# Antibody substitutions against a salmonid S100-B-like protein

The target is Protein S100-B-like isoform X2 from Salmoninae: MTDLESSLATIMEVFHRYAEKEGDKHKLKKSELKDLINEELPALTGQVKDQATMDSLMESLDTDGDSELDFQEFMTFVTMKSCDVYP

The starting antibody Fv, numbered sequentially along each chain, is: VH: EVKLQQSGAELVKPGASVKLSCTASGFTSTFAIMHWVKQRPGQGLEWIGRILLPKLNTKYDPKFQGKATITVDMYSNIAYLRLTSLTSEDTAVYYCGRWEAFDLSFLWGAGTTVTVSS VL: DIELTQSPSSVPVTLGESVSISCRSSTSFPPDDENVKLYWFLQRPGQSPQLLIYYNTYRASGVSDRFSGSGSGTDFTLRISRVEAGDFGVYYCLQKYRTLYTFGSGTKLEIK

Co-folded model of the target and the binder:
């Protein structure tokens, strides 16, 4: 397994671990995304504490208005935020 | 500082199309919602539609479905509003608006006047 | 088909008085734990709109604490305390429901 393949597997494992906390293990709820961001991505996002910021983030990522993120929406966030921070 | 620069006034004939632009600069994140808003002379604000950035997913008020098309060039950070089959009812000021997801702010352009005249 | 009705359509106000502006939605927001996606804007004569309140109750950066938003269900209110000269113009509410946004009809605040 190459470094790239291992990294992708780790990203998927982390996503599923937080999505499994409640409900549909293939989607992240707002609270699960908040936990994931603060615990796994503090260097990328800083700490996100307030509900208004989480609501705004979900509004900008949630294309169908179901208030949950699938893996593709999550990867869009991580990829684009990484490009904002590390150009 | 985020700035929204809108294109200049347009004088167009009935039945034509027009493409308005809104250039964003000074933002620190690509996560945003770009809105287009219509205001006829002496009237209130009407929401046309929005595009999610960076995903480029669009939604429109049903009244503007088929009339308006919203696009964004992510390389130049220009949002566009294309209006087709223009009539006198399309004479208005058109604003772009941008919700900055991490700043929790809604910024507005100065508006572009479109006049549809024979 | 969501409609937002603002009342009154016009209100004359004396400087220093307080005023409340109403925004009523034809559809109640979902009962979930989410913030109500309701915004308040002021458009002064000849200017672009300016954000005052987002998500019903949060003041935008740089907005005076004289402005406060409240309400739930279908009824929402913007309160303006100690009205100043810069507060005159037209106030609009904007509601997001699912994937669509709708502006209210507007309330003109004018000098009495």
């Amino acid at each position: 397994m190459t470094d790239l393949e291992s990294s992708l597997a780790t990203i998927m494992e982390v996503f599923h671990r937080y999505a499994e906390k409640e409900g549909d293990k293939h989607k992240l709820k707002k609270s699960e995304l908040k936990d994931l961001i603060n615990e796994e991505l503090p260097a990328l996002t800083g700490q996100v504490k307030d509900q208004a910021t989480m609501d705004s983030l979900m509004e900008s990522l949630d294309t169908d208005g179901d208030s949950e993120l699938d893996f593709q929406e999550f990867m869009t966030f991580v990829t684009m935020k990484s490009c904002d921070v590390y150009p | 500082e985020v700035k929204l620069q809108q294109s200049g006034a347009e004088l167009v004939k009935p039945g034509a199309s027009v493409k308005l632009s809104c250039t964003a600069s000074g933002f620190t994140s690509t996560f945003a919602i770009m809105h287009w808003v219509k205001q006829r002379p002496g009237q209130g604000l009407e929401w046309i539609g929005r595009i999610l950035l960076p995903k480029l997913n669009t939604k429109y008020d049903p009244k503007f479905q088929g009339k308006a098309t919203i696009t964004v060039d992510m390389y130049s950070n220009i949002a566009y509003l294309r209006l087709t089959s223009l009539t006198s009812e399309d004479t208005a000021v058109y604003y772009c608006g941008r919700w900055e997801a991490f700043d929790l702010s809604f910024l507005w352009g100065a508006g572009t006047t479109v006049t549809v005249s024979s | 088909d969501i409609e937002l009705t603002q009342s009154p359509s016009s209100v004359p106000v004396t400087l220093g008085e307080s005023v409340s502006i109403s925004c009523r939605s034809s559809t109640s927001f979902p009962p979930d734990d989410e913030n109500v996606k309701l915004y308040w804007f002021l458009q002064r004569p000849g200017q672009s709109p300016q954000l005052l309140i987002y998500y019903n109750t949060y003041r935008a950066s740089g907005v005076s604490d004289r402005f406060s938003g409240s309400g739930s269900g279908t009824d929402f209110t913007l309160r303006i305390s100690r009205v100043e000269a810069g507060d005159f113009g037209v106030y609009y509410c904007l509601q997001k429901y699912r994937t669509l946004y709708t502006f209210g009809s507007g309330t003109k605040l004018e000098i009495k």

All structures and binding changes described here are computed predictions, not laboratory measurements.

## Step 1

What happens when heavy-chain W99S is combined with light-chain T99H?

Prediction: The variant is expected to be a weaker binder. In the parent sequence, heavy-chain W99 packs against and hydrogen-bonds to target S56, while light-chain T99 rests on target D64. The variant cannot be placed reliably on the target, so its contacts are unknown and neither substitution can be singled out.

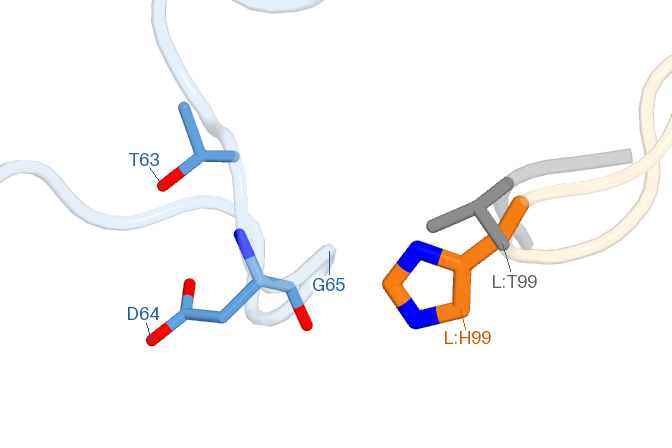
Light-chain T99H near target T63, D64 and G65, with the old side chain gray, the new one orange and target residues blue. Throughout, dashed lines are the polar contacts of just the one model drawn; the discussion ignores those that don't recur across predictions.

## Step 2

How does light-chain K96R, in CDR-L3, affect binding?

Prediction: Expected binding stays about the same. Both positively charged side chains lie against target E59. Light-chain D33 and N35 lose backbone hydrogen bonds to target Q51 and D55, at no evident net cost. The parent sequence is kept.

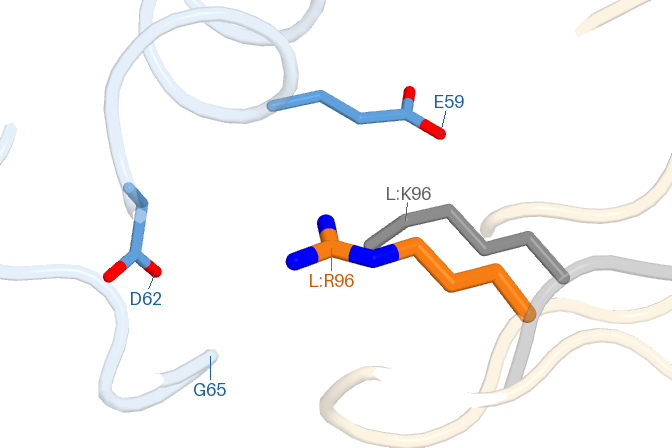
Light-chain K96R beside target E59, D62 and G65.

## Step 3

What follows from heavy-chain K55N, in CDR-H2?

Prediction: This design is expected to be a much stronger binder, and it becomes the parent sequence. Lysine touches target T63 and forms a salt bridge with E73, whereas asparagine hydrogen-bonds to the backbone of target L61. Heavy-chain F31, L52 and P54 gain packing on target L57, S60 and L61, respectively, though P54 leaves M80. The shorter side chain probably lets the loop settle closer, outweighing the lost salt bridge.

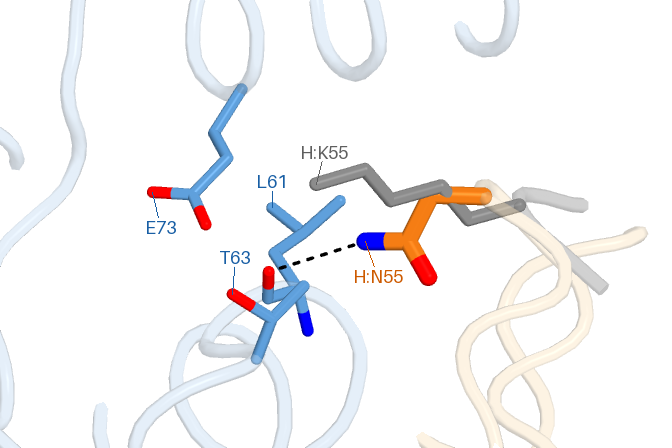
Heavy-chain K55N with target L61, T63 and E73.

## Step 4

What do heavy-chain A101T and light-chain N35T do together?

Prediction: A stronger binder is expected, and both substitutions join the parent sequence. In CDR-H3, threonine keeps alanine's backbone hydrogen bond to target S56, adds packing on S56, L57 and S60, and hydrogen-bonds to S60. Its methyl and hydroxyl groups suit this partly polar helix surface. Light-chain T35 retains packing and one hydrogen bond with target D55, but loses asparagine's backbone bond and its contact with target Q51. The contacts point to heavy-chain T101, although the credit cannot be separated.

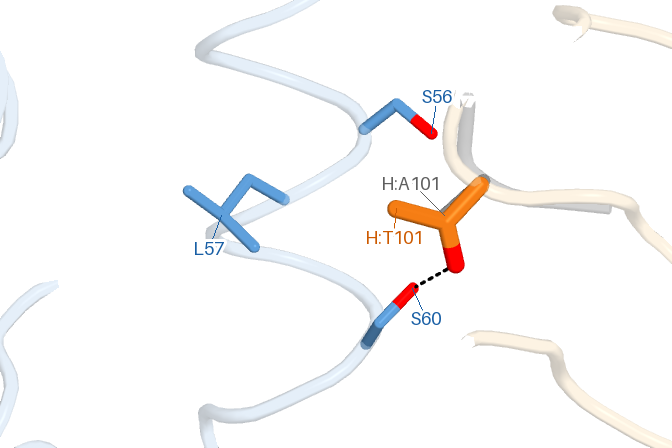
Heavy-chain A101T against target S56, L57 and S60.

## Step 5

How does heavy-chain N57L compare with the parent sequence?

Prediction: The leucine variant is expected to bind more weakly. Either residue touches target T63, but heavy-chain N55 loses its bond to the target L61 backbone, and heavy-chain F102 leaves target T53. The polar asparagine may help hold CDR-H2 in position.

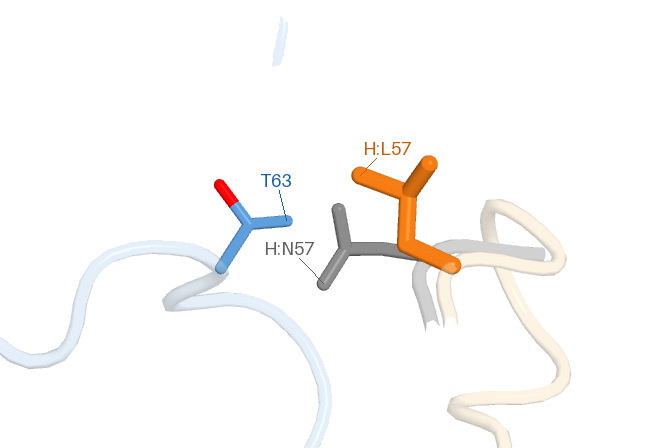
Heavy-chain N57L next to target T63.

## Step 6

What is the effect of heavy-chain N55Y with heavy-chain T101A?

Prediction: The pair is expected to give a much weaker binder. Tyrosine packs on target L61, T63, E73 and T76 and bonds to the backbone of E73 instead of L61, but the neighboring packing gained in step 3 disappears. Alanine gives up threonine's packing and its bond to target S60. Bulk at heavy-chain position 55 may displace the loop, though either substitution could contribute.

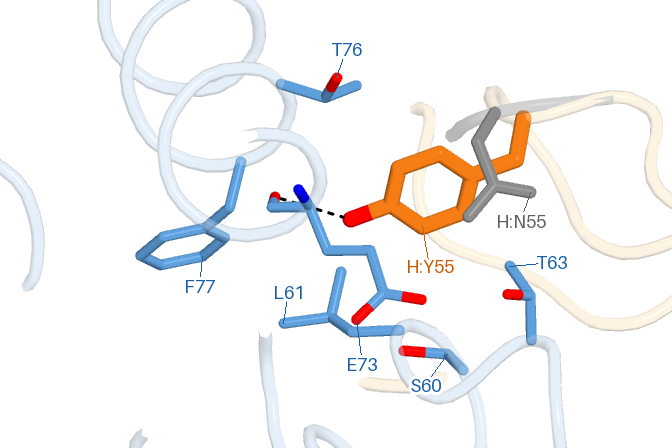
Heavy-chain N55Y among target S60, L61, T63, E73, T76 and F77.

## Step 7

What does heavy-chain L52I do?

Prediction: Weaker binding is expected. Isoleucine touches target S60 and T63 just as leucine does, yet heavy-chain P54 and N55 lose their contacts with target L61, and heavy-chain F31 leaves target L57. Branching nearer the backbone may shift CDR-H2.

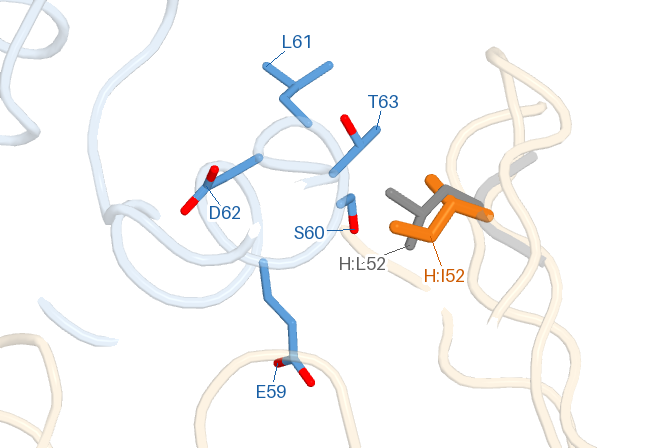
Heavy-chain L52I beside target residues E59 through T63.

## Step 8

How does light-chain Y58W, in CDR-L2, fare?

Prediction: It is expected to bind about as well as the parent sequence, which is retained. Both rings rest on target A52, and the larger one finds no additional partner.

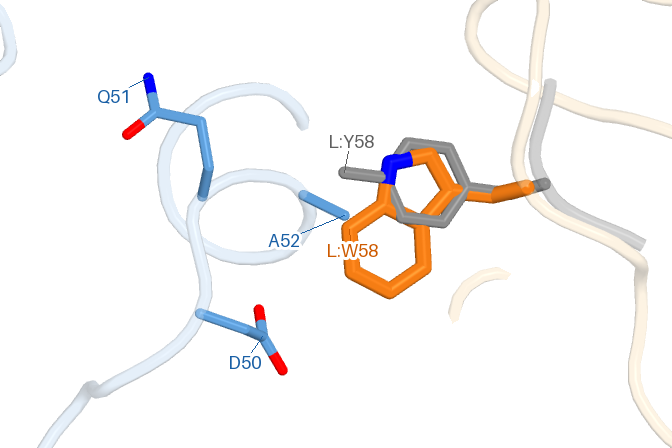
Light-chain Y58W near target D50, Q51 and A52.

## Step 9

What results from heavy-chain L52K plus light-chain Y55T?

Prediction: A far weaker binder is expected. Lysine trades leucine's packing on target S60 and T63 for a salt bridge with E59 and bonds to the E59 and D62 backbones. Light-chain Y55 covers target A52, D55 and S56 and hydrogen-bonds to E59 and the S56 backbone, whereas threonine only touches D55. The new polar contacts apparently cannot offset the combined losses.

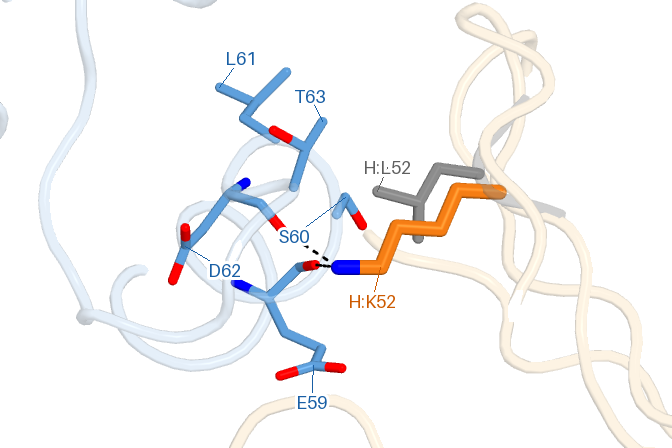
Heavy-chain L52K alongside target residues E59 through T63.

## Step 10

What changes with light-chain T99R, in CDR-L3?

Prediction: This variant is expected to be a weaker binder. Arginine lies against target D64, as threonine does, and forms no salt bridge despite the opposite charges. The contacts do not explain the decline.

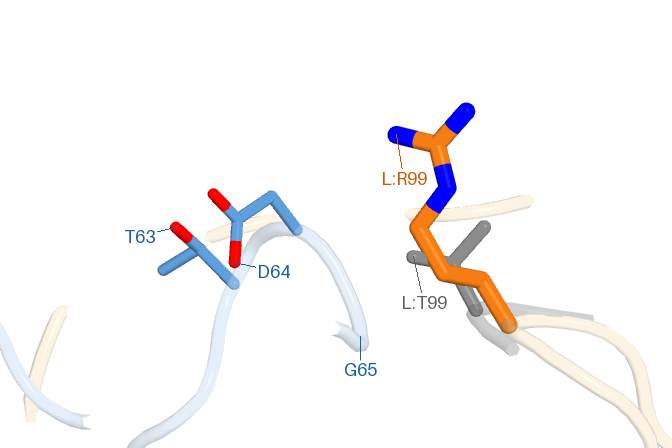
Light-chain T99R near target T63, D64 and G65.

## Step 11

What does light-chain Y55R do to binding?

Prediction: The design is expected to bind far more weakly. Arginine still touches target A52 and D55 and gains a salt bridge with D55, but loses tyrosine's contacts with S56 and E59. Light-chain T35 also lets go of target D55. A flexible, charged side chain seems a poor replacement for a ring that spans the helix face.

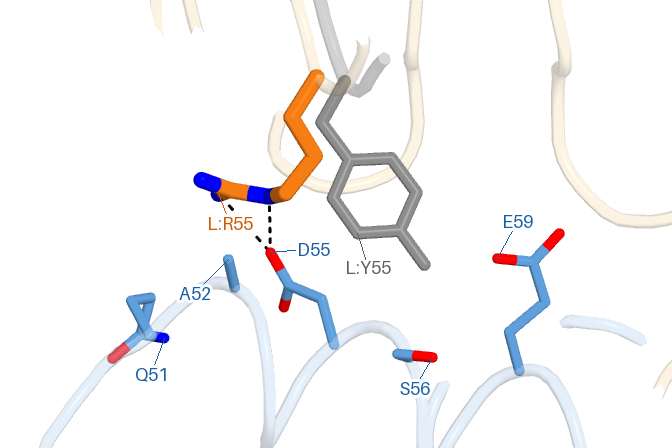
Light-chain Y55R with target Q51, A52, D55, S56 and E59.

## Step 12

How does heavy-chain F102L, in CDR-H3, affect the design?

Prediction: Expect a weaker binder. Phenylalanine packs against target T53 and L57, while leucine only grazes L57. Hydrophobicity alone appears insufficient without the ring's reach.

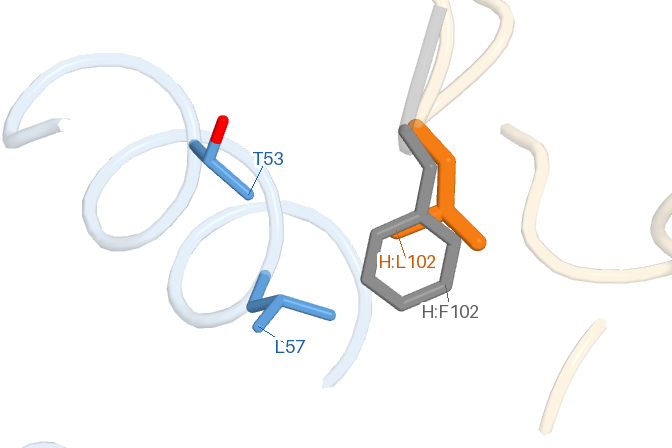
Heavy-chain F102L beside target T53 and L57.

## Step 13

What happens with heavy-chain L52A and light-chain Y55R together?

Prediction: The combination is expected to be a much weaker binder. Alanine keeps leucine's contact with target S60 but loses T63, and heavy-chain I33 and T101 stop packing on target S60. Arginine again pairs with target D55 while forfeiting tyrosine's hydrogen bonds. Light-chain Y55R alone gives a large predicted loss, so alanine's share is unclear.

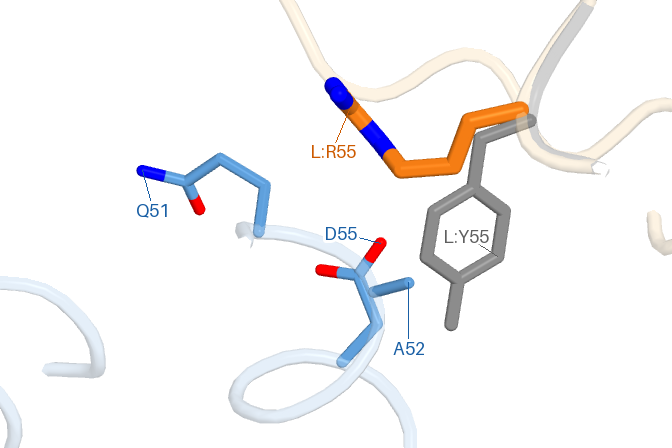
Light-chain Y55R near target Q51, A52 and D55, with the old binder overlaid on the new pose.

## Step 14

What comes of pairing light-chain K37R with light-chain K96P?

Prediction: Little change in binding is expected, and the parent sequence stands. Both lysines pack on target E59. Arginine keeps that contact and adds a salt bridge to E59 and a bond to the target D55 backbone, while proline hardly reaches E59. The effects may cancel, or both may be small.

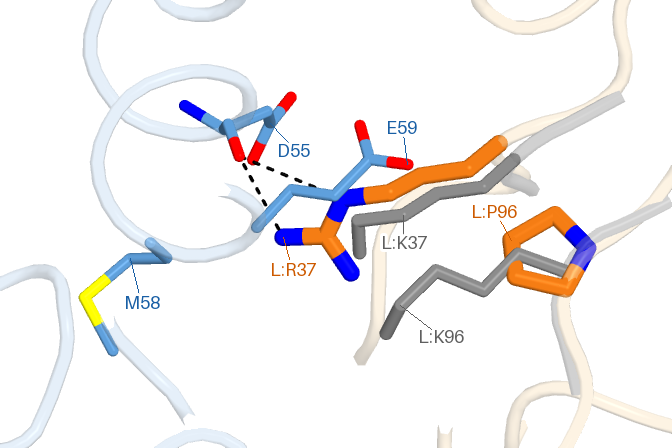
Light-chain K37R and K96P around target D55, M58 and E59.

## Step 15

How do heavy-chain R50Q and light-chain Y58L perform together?

Prediction: The variant is expected to be a comparable binder and is not carried forward. Arginine only brushes target D62 and T63, and glutamine makes no lasting contact. Leucine keeps little of tyrosine's packing on target A52. Around target E59, light-chain K96 gains a salt bridge as light-chain Y39 loses a hydrogen bond. Both substituted positions seem peripheral.

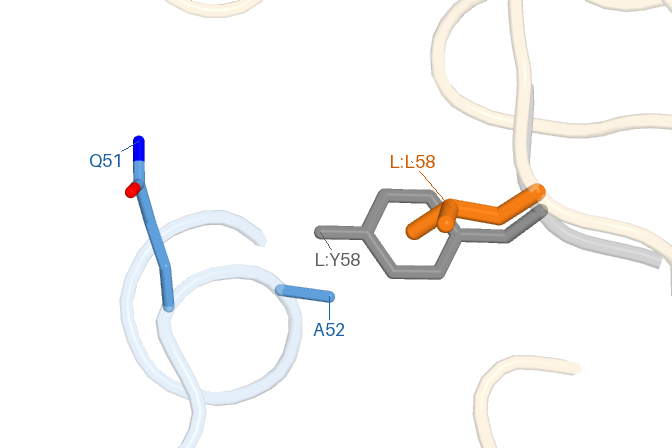
Light-chain Y58L near target Q51 and A52.

## Step 16

What is the outcome of heavy-chain W99V?

Prediction: Valine is expected to make the antibody a weaker binder. Tryptophan both packs on target S56 and hydrogen-bonds to it, whereas valine has no persistent target contact. Its short side chain probably cannot reach, and it has no hydrogen-bond donor.

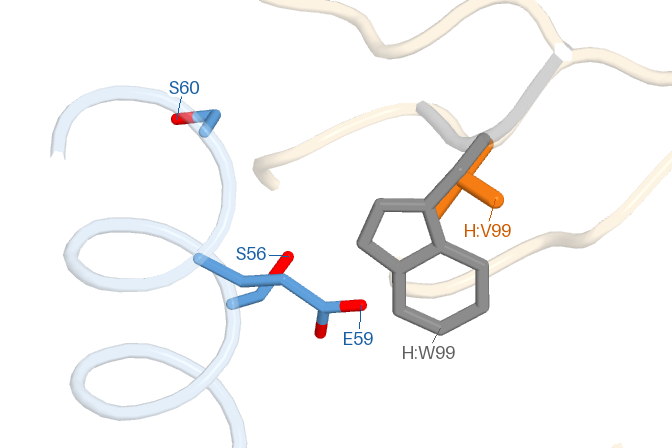
Heavy-chain W99V with target S56, E59 and S60.

## Step 17

What does light-chain Y55N bring?

Prediction: A weaker binder is expected. Asparagine scarcely contacts target A52 and D55 and makes neither of tyrosine's hydrogen bonds. Light-chain Y58 also leaves target A52, although light-chain K37 gains a salt bridge with target E59. Polarity without the ring's length and surface seems inadequate.

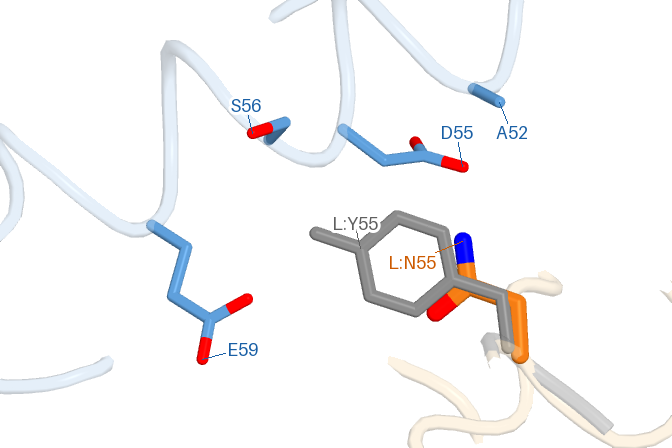
Light-chain Y55N facing target A52, D55, S56 and E59.

## The resulting design

The best design comes from step 4 and carries heavy-chain K55N and A101T with light-chain N35T. It is expected to be a much stronger binder than the starting antibody, with moderate confidence in the modelled interface.

Its sequence is: VH: EVKLQQSGAELVKPGASVKLSCTASGFTSTFAIMHWVKQRPGQGLEWIGRILLPNLNTKYDPKFQGKATITVDMYSNIAYLRLTSLTSEDTAVYYCGRWETFDLSFLWGAGTTVTVSS VL: DIELTQSPSSVPVTLGESVSISCRSSTSFPPDDETVKLYWFLQRPGQSPQLLIYYNTYRASGVSDRFSGSGSGTDFTLRISRVEAGDFGVYYCLQKYRTLYTFGSGTKLEIK

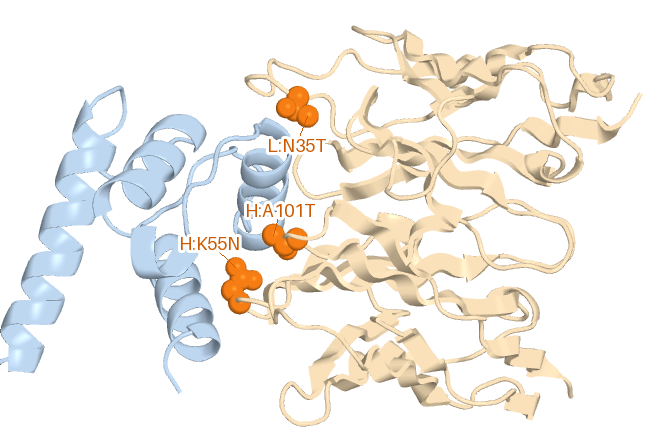
The final complex, with the target pale blue, the binder pale orange and side chains that differ from the start shown as orange spheres.

## What the predictions favor

The interface centers on the target helix from A52 to L61. The predictions favor aromatic side chains here: light-chain Y55 spanning target A52 to E59, heavy-chain W99 at target S56, and heavy-chain F102 over target T53 and L57. Threonines at heavy-chain 101 and light-chain 35, favored as a pair, bond to target S60 and D55. Heavy-chain F31 covers target L57, F77, M80 and K81, but is never varied.

Near target S60 to T63, the predictions favor leucine at heavy-chain 52 and small, polar asparagines at heavy-chain 55 and 57, with N55 bonding to the target L61 backbone. Light-chain 58 and 96 appear more tolerant.

Avoid replacing the central rings, placing long or bulky residues at heavy-chain 55, or adding positive charge simply because the target surface is acidic. No substitution to lysine or arginine here gives a design with stronger predicted binding, even when it creates a salt bridge.